Phosphocarrier protein NPr, here from Planctomyces sp. SH-PL14, poses a mixed chemical problem. The site is mostly a greasy helical surface, which rewards side chains that shed water, but it is interrupted by positive charge and by small polar groups that need partners of their own. A binder has to cover the oily part without leaving the polar part unanswered. The binder here is a nanobody, numbered sequentially along the chain shown rather than by an antibody scheme. The verdicts on binding below were derived by scoring predicted structures of the interface, so structures and outcomes alike are computed, not measured.

Target, NPr: MSETMTLNRTVTVVNENGLHMIPCSLMVRLIKDFQGDVRLSNGQHEADCKSMFDLLQLAAAPGTTLSLTVTGEQAEIMAEQISRFFENGFKLES

Starting nanobody: QVQLVESGGGLVQAGGSLRLSCVVSGSVSSLSVTGWYRQAPGKQRELVAAIDGAGITYYVDSVKGRFTISKDNAKKTVYLQMNSLKPEDTADYFCNLEQESGEFSTVWGQGTQVTVSS

Structure prediction before any mutation:
Amino acid sequence: MSETMTLNRTVTVVNENGLHMIPCSLMVRLIKDFQGDVRLSNGQHEADCKSMFDLLQLAAAPGTTLSLTVTGEQAEIMAEQISRFFENGFKLES
Amino acid sequence: QVQLVESGGGLVQAGGSLRLSCVVSGSVSSLSVTGWYRQAPGKQRELVAAIDGAGITYYVDSVKGRFTISKDNAKKTVYLQMNSLKPEDTADYFCNLEQESGEFSTVWGQGTQVTVSS
């Protein structure tokens, strides 16, 4: 029986164009079936990662580190997928 | 080269409807997002609605239930159907295309003015 967990990670924007519409749309697609909560924070603002508009408002430039918080069942798997997404420069694995 | 041409703007009374069109010329990659932005005088340009290559749509809260973004791939056109228009919707509306095809690129149209009178 899985329990609801909350995991915190640090992720870094490595894409030279930052967190623009394309990576935001891909993030939403990556997590759309996750039943828990996914948040990113720049220390001043917190974004609901299911919202493209929230993500865009972070205005995350290249080199920015963000706090990732994932809450829910299988949060570790989701956090790992999101971490790889950032590490790969906002490319989904194929 | 990709170019965007907007049309469909105009003057309409509050409660009315307009349909904006963004015709895309050139080759567009499957990894793309088309967005409609608007800019009222003295304000920053803001994203209103977007549609990605998979057809998933996104809306700012202030237009949910009133605006619908859609696309016709055969006509290479992205539409913004604007219903129940309010004076607060008055702005220049701009179409923007982001795409990734080895390199990131972004293109803006020239804009189309929407004026909603009370």
């Amino acid at each position: 029986m899985s329990e609801t967990m909350t995991l915190n990670r640090t992720v870094t924007v490595v894409n030279e164009n930052g967190l623009h519409m394309i990576p935001c749309s891909l993030m939403v697609r990556l997590i759309k079936d996750f039943q828990g909560d996914v948040r990113l924070s720049n220390g001043q603002h917190e974004a609901d990662c299911k919202s493209m508009f929230d993500l865009l408002q972070l205005a995350a430039a290249p080199g920015t580190t963000l706090s990732l918080t994932v809450t829910g069942e299988q949060a570790e798997i989701m956090a790992e997928q999101i971490s790889r997404f950032f590490e790969n420069g906002f490319k989904l694995e194929s | 080269q990709v170019q965007l041409v907007e049309s469909g703007g105009g003057l309409v009374q509050a409660g009315g409807s307009l349909r904006l069109s963004c015709v895309v010329s050139g080759s567009v990659s499957s990894l793309s997002v088309t967005g409609w932005y608007r800019q009222a005088p003295g304000k920053q340009r803001e994203l209103v609605a977007a549609i990605d290559g998979a057809g998933i749509t996104y809306y700012v809260d202030s237009v949910k239930g009133r605006f619908t973004i859609s696309k016709d791939n055969a006509k290479k056109t992205v539409y913004l159907q604007m219903n129940s228009l309010k004076p607060e919707d008055t702005a220049d509306y701009f179409c923007n295309l982001e795409q990734e095809s080895g390199e990131f690129s972004t293109v803006w149209g020239q804009g189309t003015q929407v004026t909603v009178s009370s």

On the target, Met21, Ile22, Leu26, Val28, Met52, Phe53 and Leu56 supply most of the greasy helical surface. Ser25 sits among them, Arg29 and Lys32 bring positive charge, and Asn17, His20 and Leu92 lie in loops. In the starting model, the binder's Leu31 and Val33 (CDR1) cover Ile22, with Leu31 also reaching Leu26 and Val33 reaching Met21. In CDR2, Asp52 forms a salt bridge with Arg29, Ile56 lies against Arg29, and Tyr58 meets Ser25, Val28 and Met52. In CDR3, Glu98 hydrogen-bonds to His20 and to the backbone of Met21 and Ile22, while Phe104 covers Asn17 and His20. Framework residues Tyr37, Leu47 and Val60 add contacts to Met21 and Phe53.

## Trial 1: V33I

This edit enlarged a CDR1 side chain by one carbon. Predicted affinity was essentially unchanged, and the starting design remained the current lead. Val33 had rested on the target's Met21 and Ile22; Ile33 kept both and added Met52. Elsewhere, the binder's Asp52 lost its salt bridge with Arg29, and Tyr58 let go of Ser25 and Val28. The added greasy contact was probably offset by those losses.

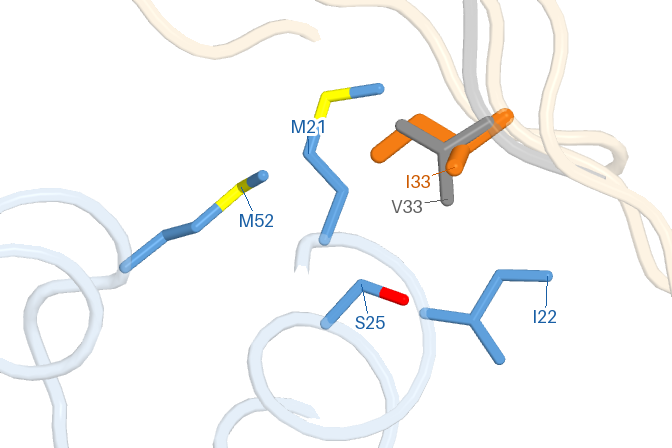
Close-up of V33I, with the old side chain in gray, the new one in orange and the target's Met21, Ile22, Ser25 and Met52 in blue. These views use one predicted model apiece and draw its polar contacts as dashes; only those that persist from model to model count as bonds in the text.

## Trial 2: A54V and G55D

Two neighbouring CDR2 residues changed together. In silico the pair neither outperformed nor underperformed the current lead, which stayed in place. Ala54 had only grazed the target's Arg29, whereas Val54 settled against it. Position 55 had no lasting contact with the target as glycine or as aspartate. A little extra contact with one long, charged side chain may simply be worth little.

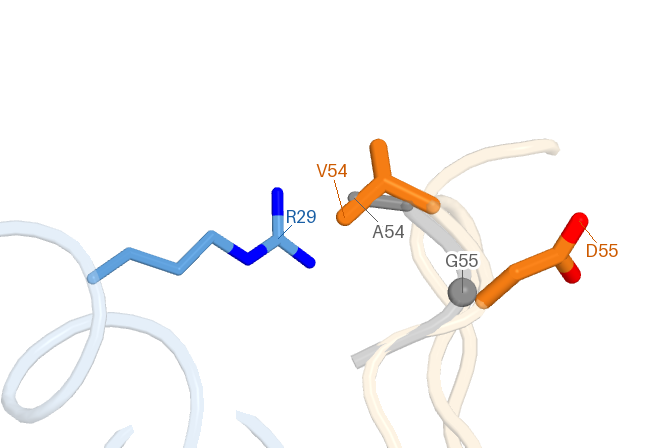
Close-up of A54V and G55D, with the target's Arg29.

## Trial 3: L31V

Here a CDR1 leucine became the shorter valine. The result was a predicted draw, so the starting design was still the current lead. Leu31 had covered the target's Ile22 and Leu26; Val31 touched Leu92 instead. One greasy contact surface was exchanged for another, which may be why the edit made no clear difference.

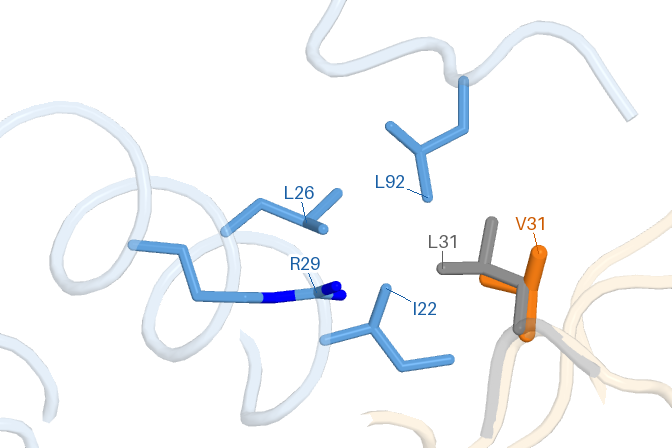
Close-up of L31V, with the target's Ile22, Leu26, Arg29 and Leu92.

## Trial 4: I56R and F104V

One edit put a positive charge in CDR2, and the other trimmed an aromatic ring in CDR3. Together they are expected to make a weaker binder, and the current lead was kept. Ile56 had lain against the target's Arg29, but Arg56 hardly met it. Val104 held His20 and lost Asn17. The whole binder also moved in the model, costing Leu31 its contact with Leu26 and Asp52 its salt bridge with Arg29. Repulsion between two arginines is a plausible cause, though the pair doesn't separate the two edits.

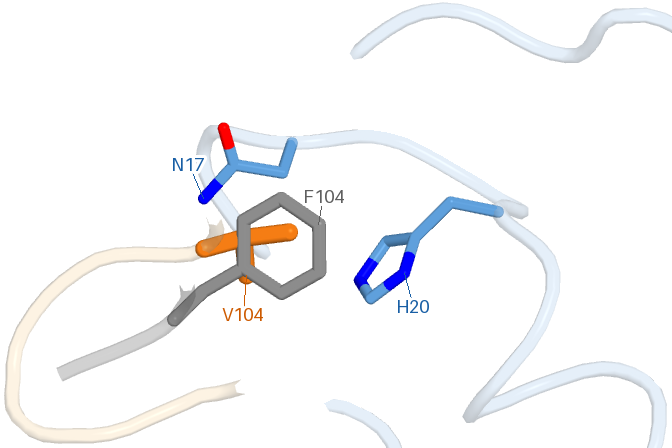
Close-up of F104V, with the target's Asn17 and His20.

## Trial 5: V33I and Y58H

The CDR1 edit from trial 1 returned, now joined by a CDR2 change from tyrosine to histidine. This pair outperformed the starting design in silico and became the current lead. Ile33 again covered the target's Met21, Ile22 and Met52. Tyr58 had met Ser25, Val28 and Met52; His58 gave up Ser25, kept the other two and added Phe53. Since V33I alone had made no difference, the predicted gain points to Y58H, or to the two working together. The smaller aromatic ring may fit this greasy stretch better.

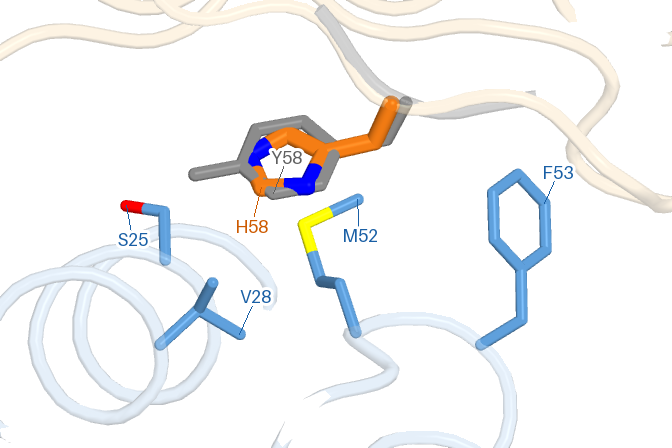
Close-up of Y58H, with the target's Ser25, Val28, Met52 and Phe53.

## Trial 6: D52T

A CDR2 aspartate gave way to threonine, which is polar but uncharged. Predicted affinity was lower, so the edit was not carried forward. Asp52 had held a salt bridge with the target's Arg29; Thr52 made only glancing contact with Ser25. The binder's Leu31 also lost Leu26, and His58 lost Val28. The likeliest reason is the missing negative charge opposite an arginine.

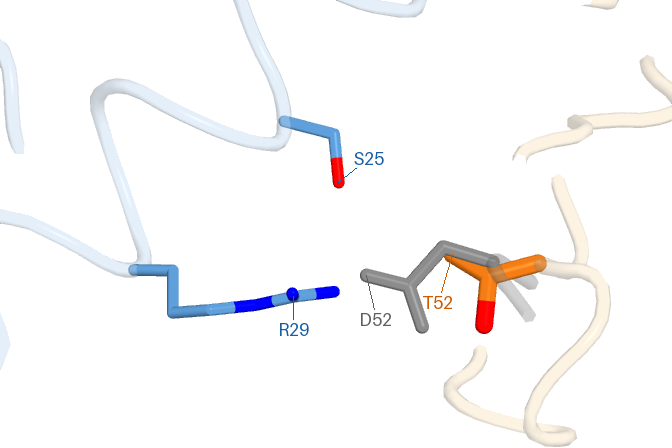
Close-up of D52T, with the target's Ser25 and Arg29.

## Trial 7: L31V and I56V

Two greasy side chains, one in CDR1 and one in CDR2, were each shortened to valine. The model showed no meaningful change in binding, and the current lead held. Leu31 had covered the target's Ile22 and Leu26, while Val31 only brushed Ile22. Val56 stayed against Arg29, as Ile56 had. Meanwhile the binder's Asp52 picked up a hydrogen bond to Ser25, which may have made up for the thinner contact at position 31.

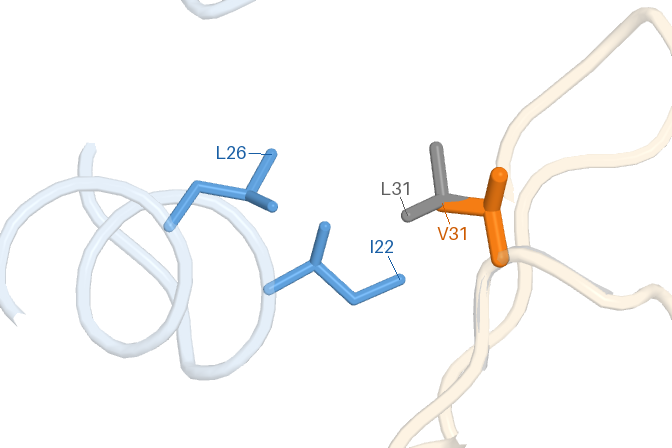
Close-up of L31V, with the target's Ile22 and Leu26.

## Trial 8: I33T

The CDR1 isoleucine was replaced by threonine, swapping part of a greasy side chain for a hydroxyl. The edit is expected to give a weaker binder, and the current lead stayed as it was. Ile33 had covered the target's Met21, Ile22 and Met52; Thr33 kept only Met21. The binder's Ala50 moved onto Met52 and Asp52 gained a hydrogen bond to Ser25, but neither rescued the prediction. A polar group probably suits this oily surface poorly.

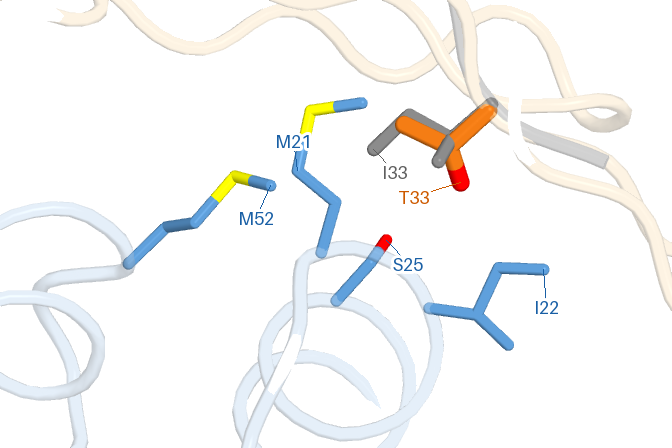
Close-up of I33T, with the target's Met21, Ile22, Ser25 and Met52.

## Trial 9: F104V

This time the CDR3 change from phenylalanine to valine was made alone. It brought a predicted gain and became the current lead. Val104 still covered the target's Asn17 and His20, just as Phe104 had. The binder's Asp52 and His58 both gained hydrogen bonds to Ser25, and His58 now rested against that serine too, while Tyr37 lost Met21. A smaller side chain seems to be enough here, and the new polar contacts may account for the gain. The result also shifts suspicion for trial 4 towards I56R, though the two trials began from different designs.

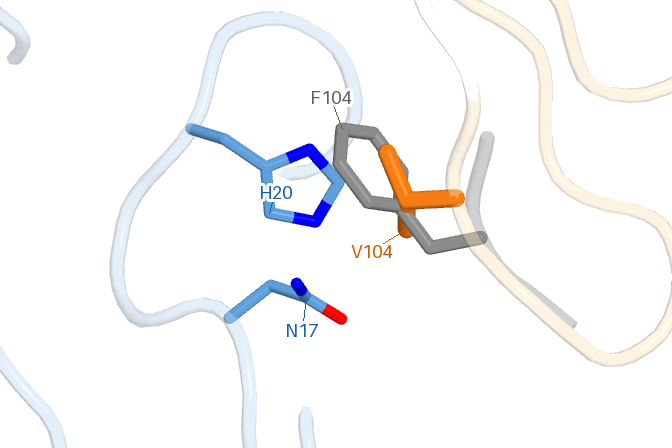
Close-up of F104V, with the target's Asn17 and His20.

## Trial 10: I33H

Position 33 in CDR1 changed from isoleucine to histidine. A large predicted loss followed, and the edit was dropped. Ile33 had covered the target's Met21, Ile22 and Met52. With His33, the model could not place the binder reliably, so there are no new contacts to interpret. A polar ring facing three greasy side chains is a reasonable suspect.

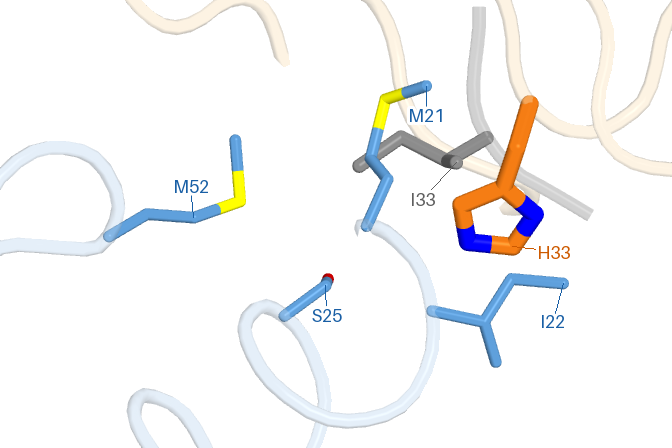
Close-up of I33H, with the target's Met21, Ile22, Ser25 and Met52.

## Trial 11: A54D and E98D

One edit added an acid in CDR2; the other shortened an acid in CDR3. The pair underperformed the current lead in silico by a wide margin, and the lead was retained. Asp54 formed a salt bridge with the target's Arg29, which Ala54 had only skimmed. Asp98 kept Glu98's hydrogen bonds to His20 and to the backbone of Met21 and Ile22, but no longer lay against His20. The binder's Asp52 and His58 lost their contacts with Ser25. The shorter acid may strain the CDR3 contacts, but the pair leaves the blame unassigned.

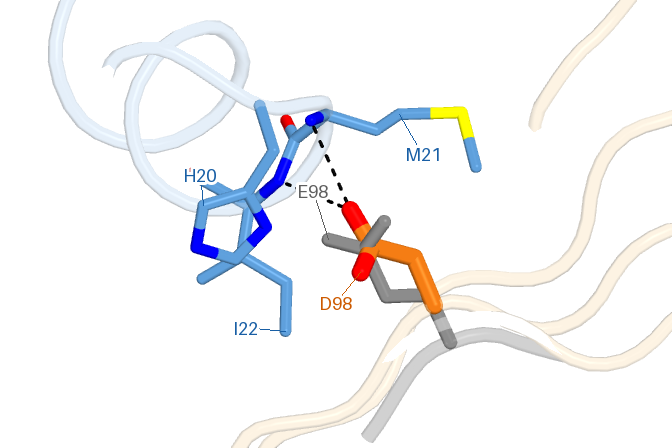
Close-up of E98D, with the target's His20, Met21 and Ile22.

## Trial 12: L31I and D52G

A CDR1 leucine became isoleucine, and the CDR2 aspartate became glycine. Predicted affinity fell, leaving the current lead unchanged. Ile31 held the target's Ile22 but lost Leu26. Asp52 had made a hydrogen bond to Ser25 and a salt bridge with Arg29; Gly52, with no side chain, merely skirted Ser25. The binder's Ala50 gained contact with Met52. Loss of the acid is the likelier cause, given the outcome of D52T, but L31I may have contributed.

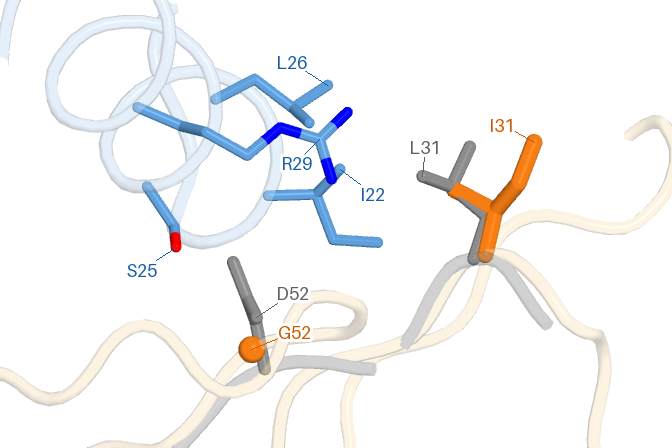
Close-up of L31I and D52G, with the target's Ile22, Ser25, Leu26 and Arg29.

## Trial 13: E98Y

The CDR3 glutamate was replaced by tyrosine, and nothing else changed. The design is expected to be a weaker binder than the current lead, which remained. Tyr98 kept a hydrogen bond to the target's His20 and stayed against Met21 and Ile22. It lost Glu98's hydrogen bonds to the backbone of those two residues, along with the contact against His20. The binder's Ala54 settled on Arg29, without enough benefit to compensate. A single hydroxyl probably can't do all the work of a carboxylate here.

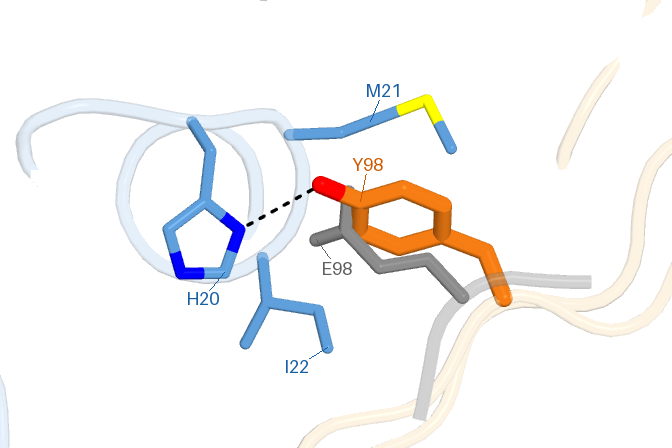
Close-up of E98Y, with the target's His20, Met21 and Ile22.

## Trial 14: L31Y and S32G

Adjacent CDR1 residues changed, one to a large aromatic and the other to glycine. The outcome was a predicted loss, and the current lead was kept. Leu31 had covered the target's Ile22 and Leu26, but Tyr31 just reached Ile22. Ser32 had brushed Ile22, and Gly32 made no lasting contact. The binder's His58 also moved off Ser25. Tyrosine may be too bulky for leucine's place, though S32G could share the blame.

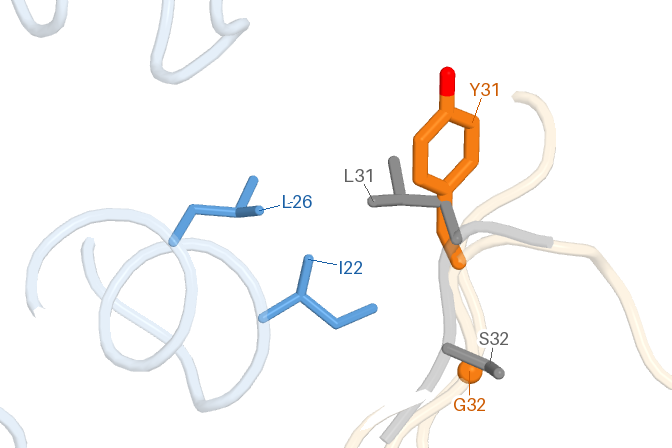
Close-up of L31Y and S32G, with the target's Ile22 and Leu26.

## Trial 15: A54I and E98D

The shorter CDR3 acid appeared again, this time beside a greasy CDR2 edit. Predicted affinity was much lower, so the current lead stood. Ile54 lay against the target's Arg29, and Asp98 reproduced every listed contact of Glu98. However, the binder's Leu31 lost Ile22, while Asp52 lost its hydrogen bond to Ser25 and His58 its contact there. E98D is common to both large losses in which it appeared, which makes it the leading suspect, but its own contacts do not explain the size of the drop.

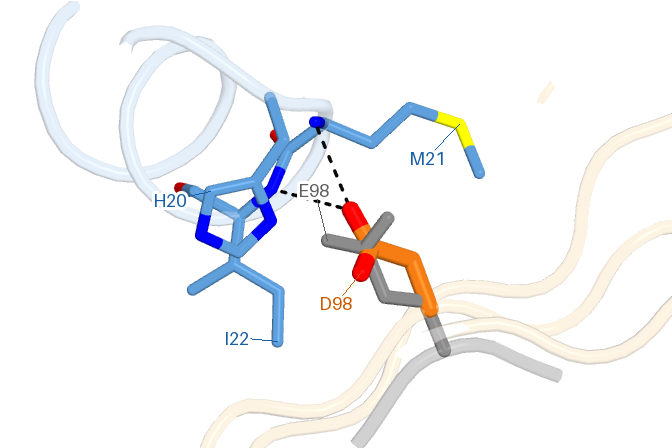
Close-up of E98D, with the target's His20, Met21 and Ile22.

## Trial 16: G53S and A54F

Two neighbouring CDR2 residues grew, glycine to serine and alanine to phenylalanine. The pair outperformed the current lead in silico and replaced it. Position 53 had no lasting contact before or after. Ala54 had only skimmed the target's Arg29; Phe54 covered Leu26, Arg29 and Leu92. The binder's Asp52 lost its salt bridge with Arg29, yet the prediction still improved. The large greasy ring is the likelier source of the gain, although G53S was never tested apart from it.

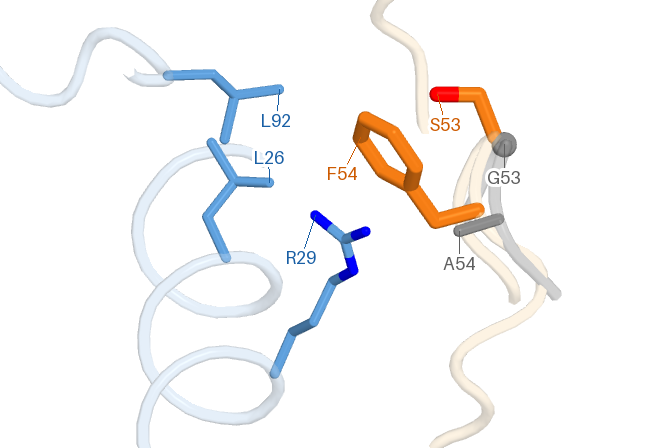
Close-up of G53S and A54F, with the target's Leu26, Arg29 and Leu92.

## Trial 17: Y59M

A tyrosine near the end of CDR2 became methionine. The edit brought a further predicted gain and was carried forward as the current lead. Tyr59 had only grazed the target's Phe53, and Met59 did the same. The contacts therefore do not explain the improvement.

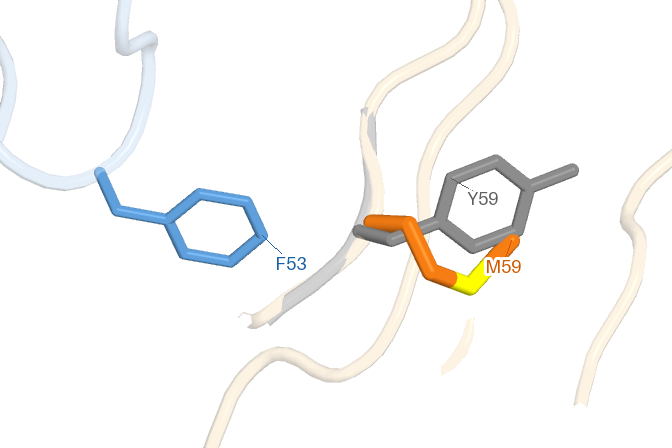
Close-up of Y59M, with the target's Phe53.

## The final design

The design from trial 17 finished as the overall best, with a large predicted gain over the start. It carries V33I, G53S, A54F, Y58H, Y59M and F104V, and its interface was modelled with confidence.

Final nanobody: QVQLVESGGGLVQAGGSLRLSCVVSGSVSSLSITGWYRQAPGKQRELVAAIDSFGITHMVDSVKGRFTISKDNAKKTVYLQMNSLKPEDTADYFCNLEQESGEVSTVWGQGTQVTVSS

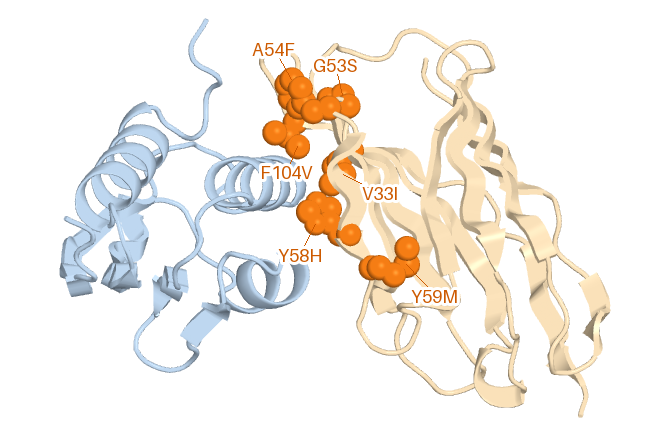
The whole final complex, with the target in pale blue, the binder in pale orange and the side chains that differ from the start as orange spheres.

## What this target wants from a binder

The predictions favor a greasy centre with a few well-placed polar groups. Position 33 should be aliphatic, to cover the target's Met21 and Ile22: valine and isoleucine were level when compared directly, while threonine lost and histidine lost badly. At position 31, leucine or valine served equally well. Isoleucine and tyrosine appeared there only in losing pairs, so they are doubtful rather than excluded.

Position 98 calls for glutamate, which reaches His20 and the backbone of Met21 and Ile22. Tyrosine lost on its own, and aspartate featured in two large losses, each alongside an edit at position 54. Position 52 is best left as aspartate, facing Ser25 and Arg29. Its salt bridge with Arg29 is not indispensable, since designs without it held level or improved, but replacing the residue with threonine lost, as did glycine paired with L31I.

Position 54 favors a large greasy side chain: phenylalanine, paired with G53S, spanned Leu26, Arg29 and Leu92. Position 58 favors histidine over tyrosine, at least beside Ile33. At position 56, isoleucine or valine suits the surface near Arg29, and a second arginine there is best avoided, though that warning rests on a paired edit. Valine is enough at position 104 beside Asn17 and His20, and methionine is preferred at 59 for reasons the contacts don't show. The framework's Leu47 and Val60, which meet Phe53, were never varied, so their contribution remains untested.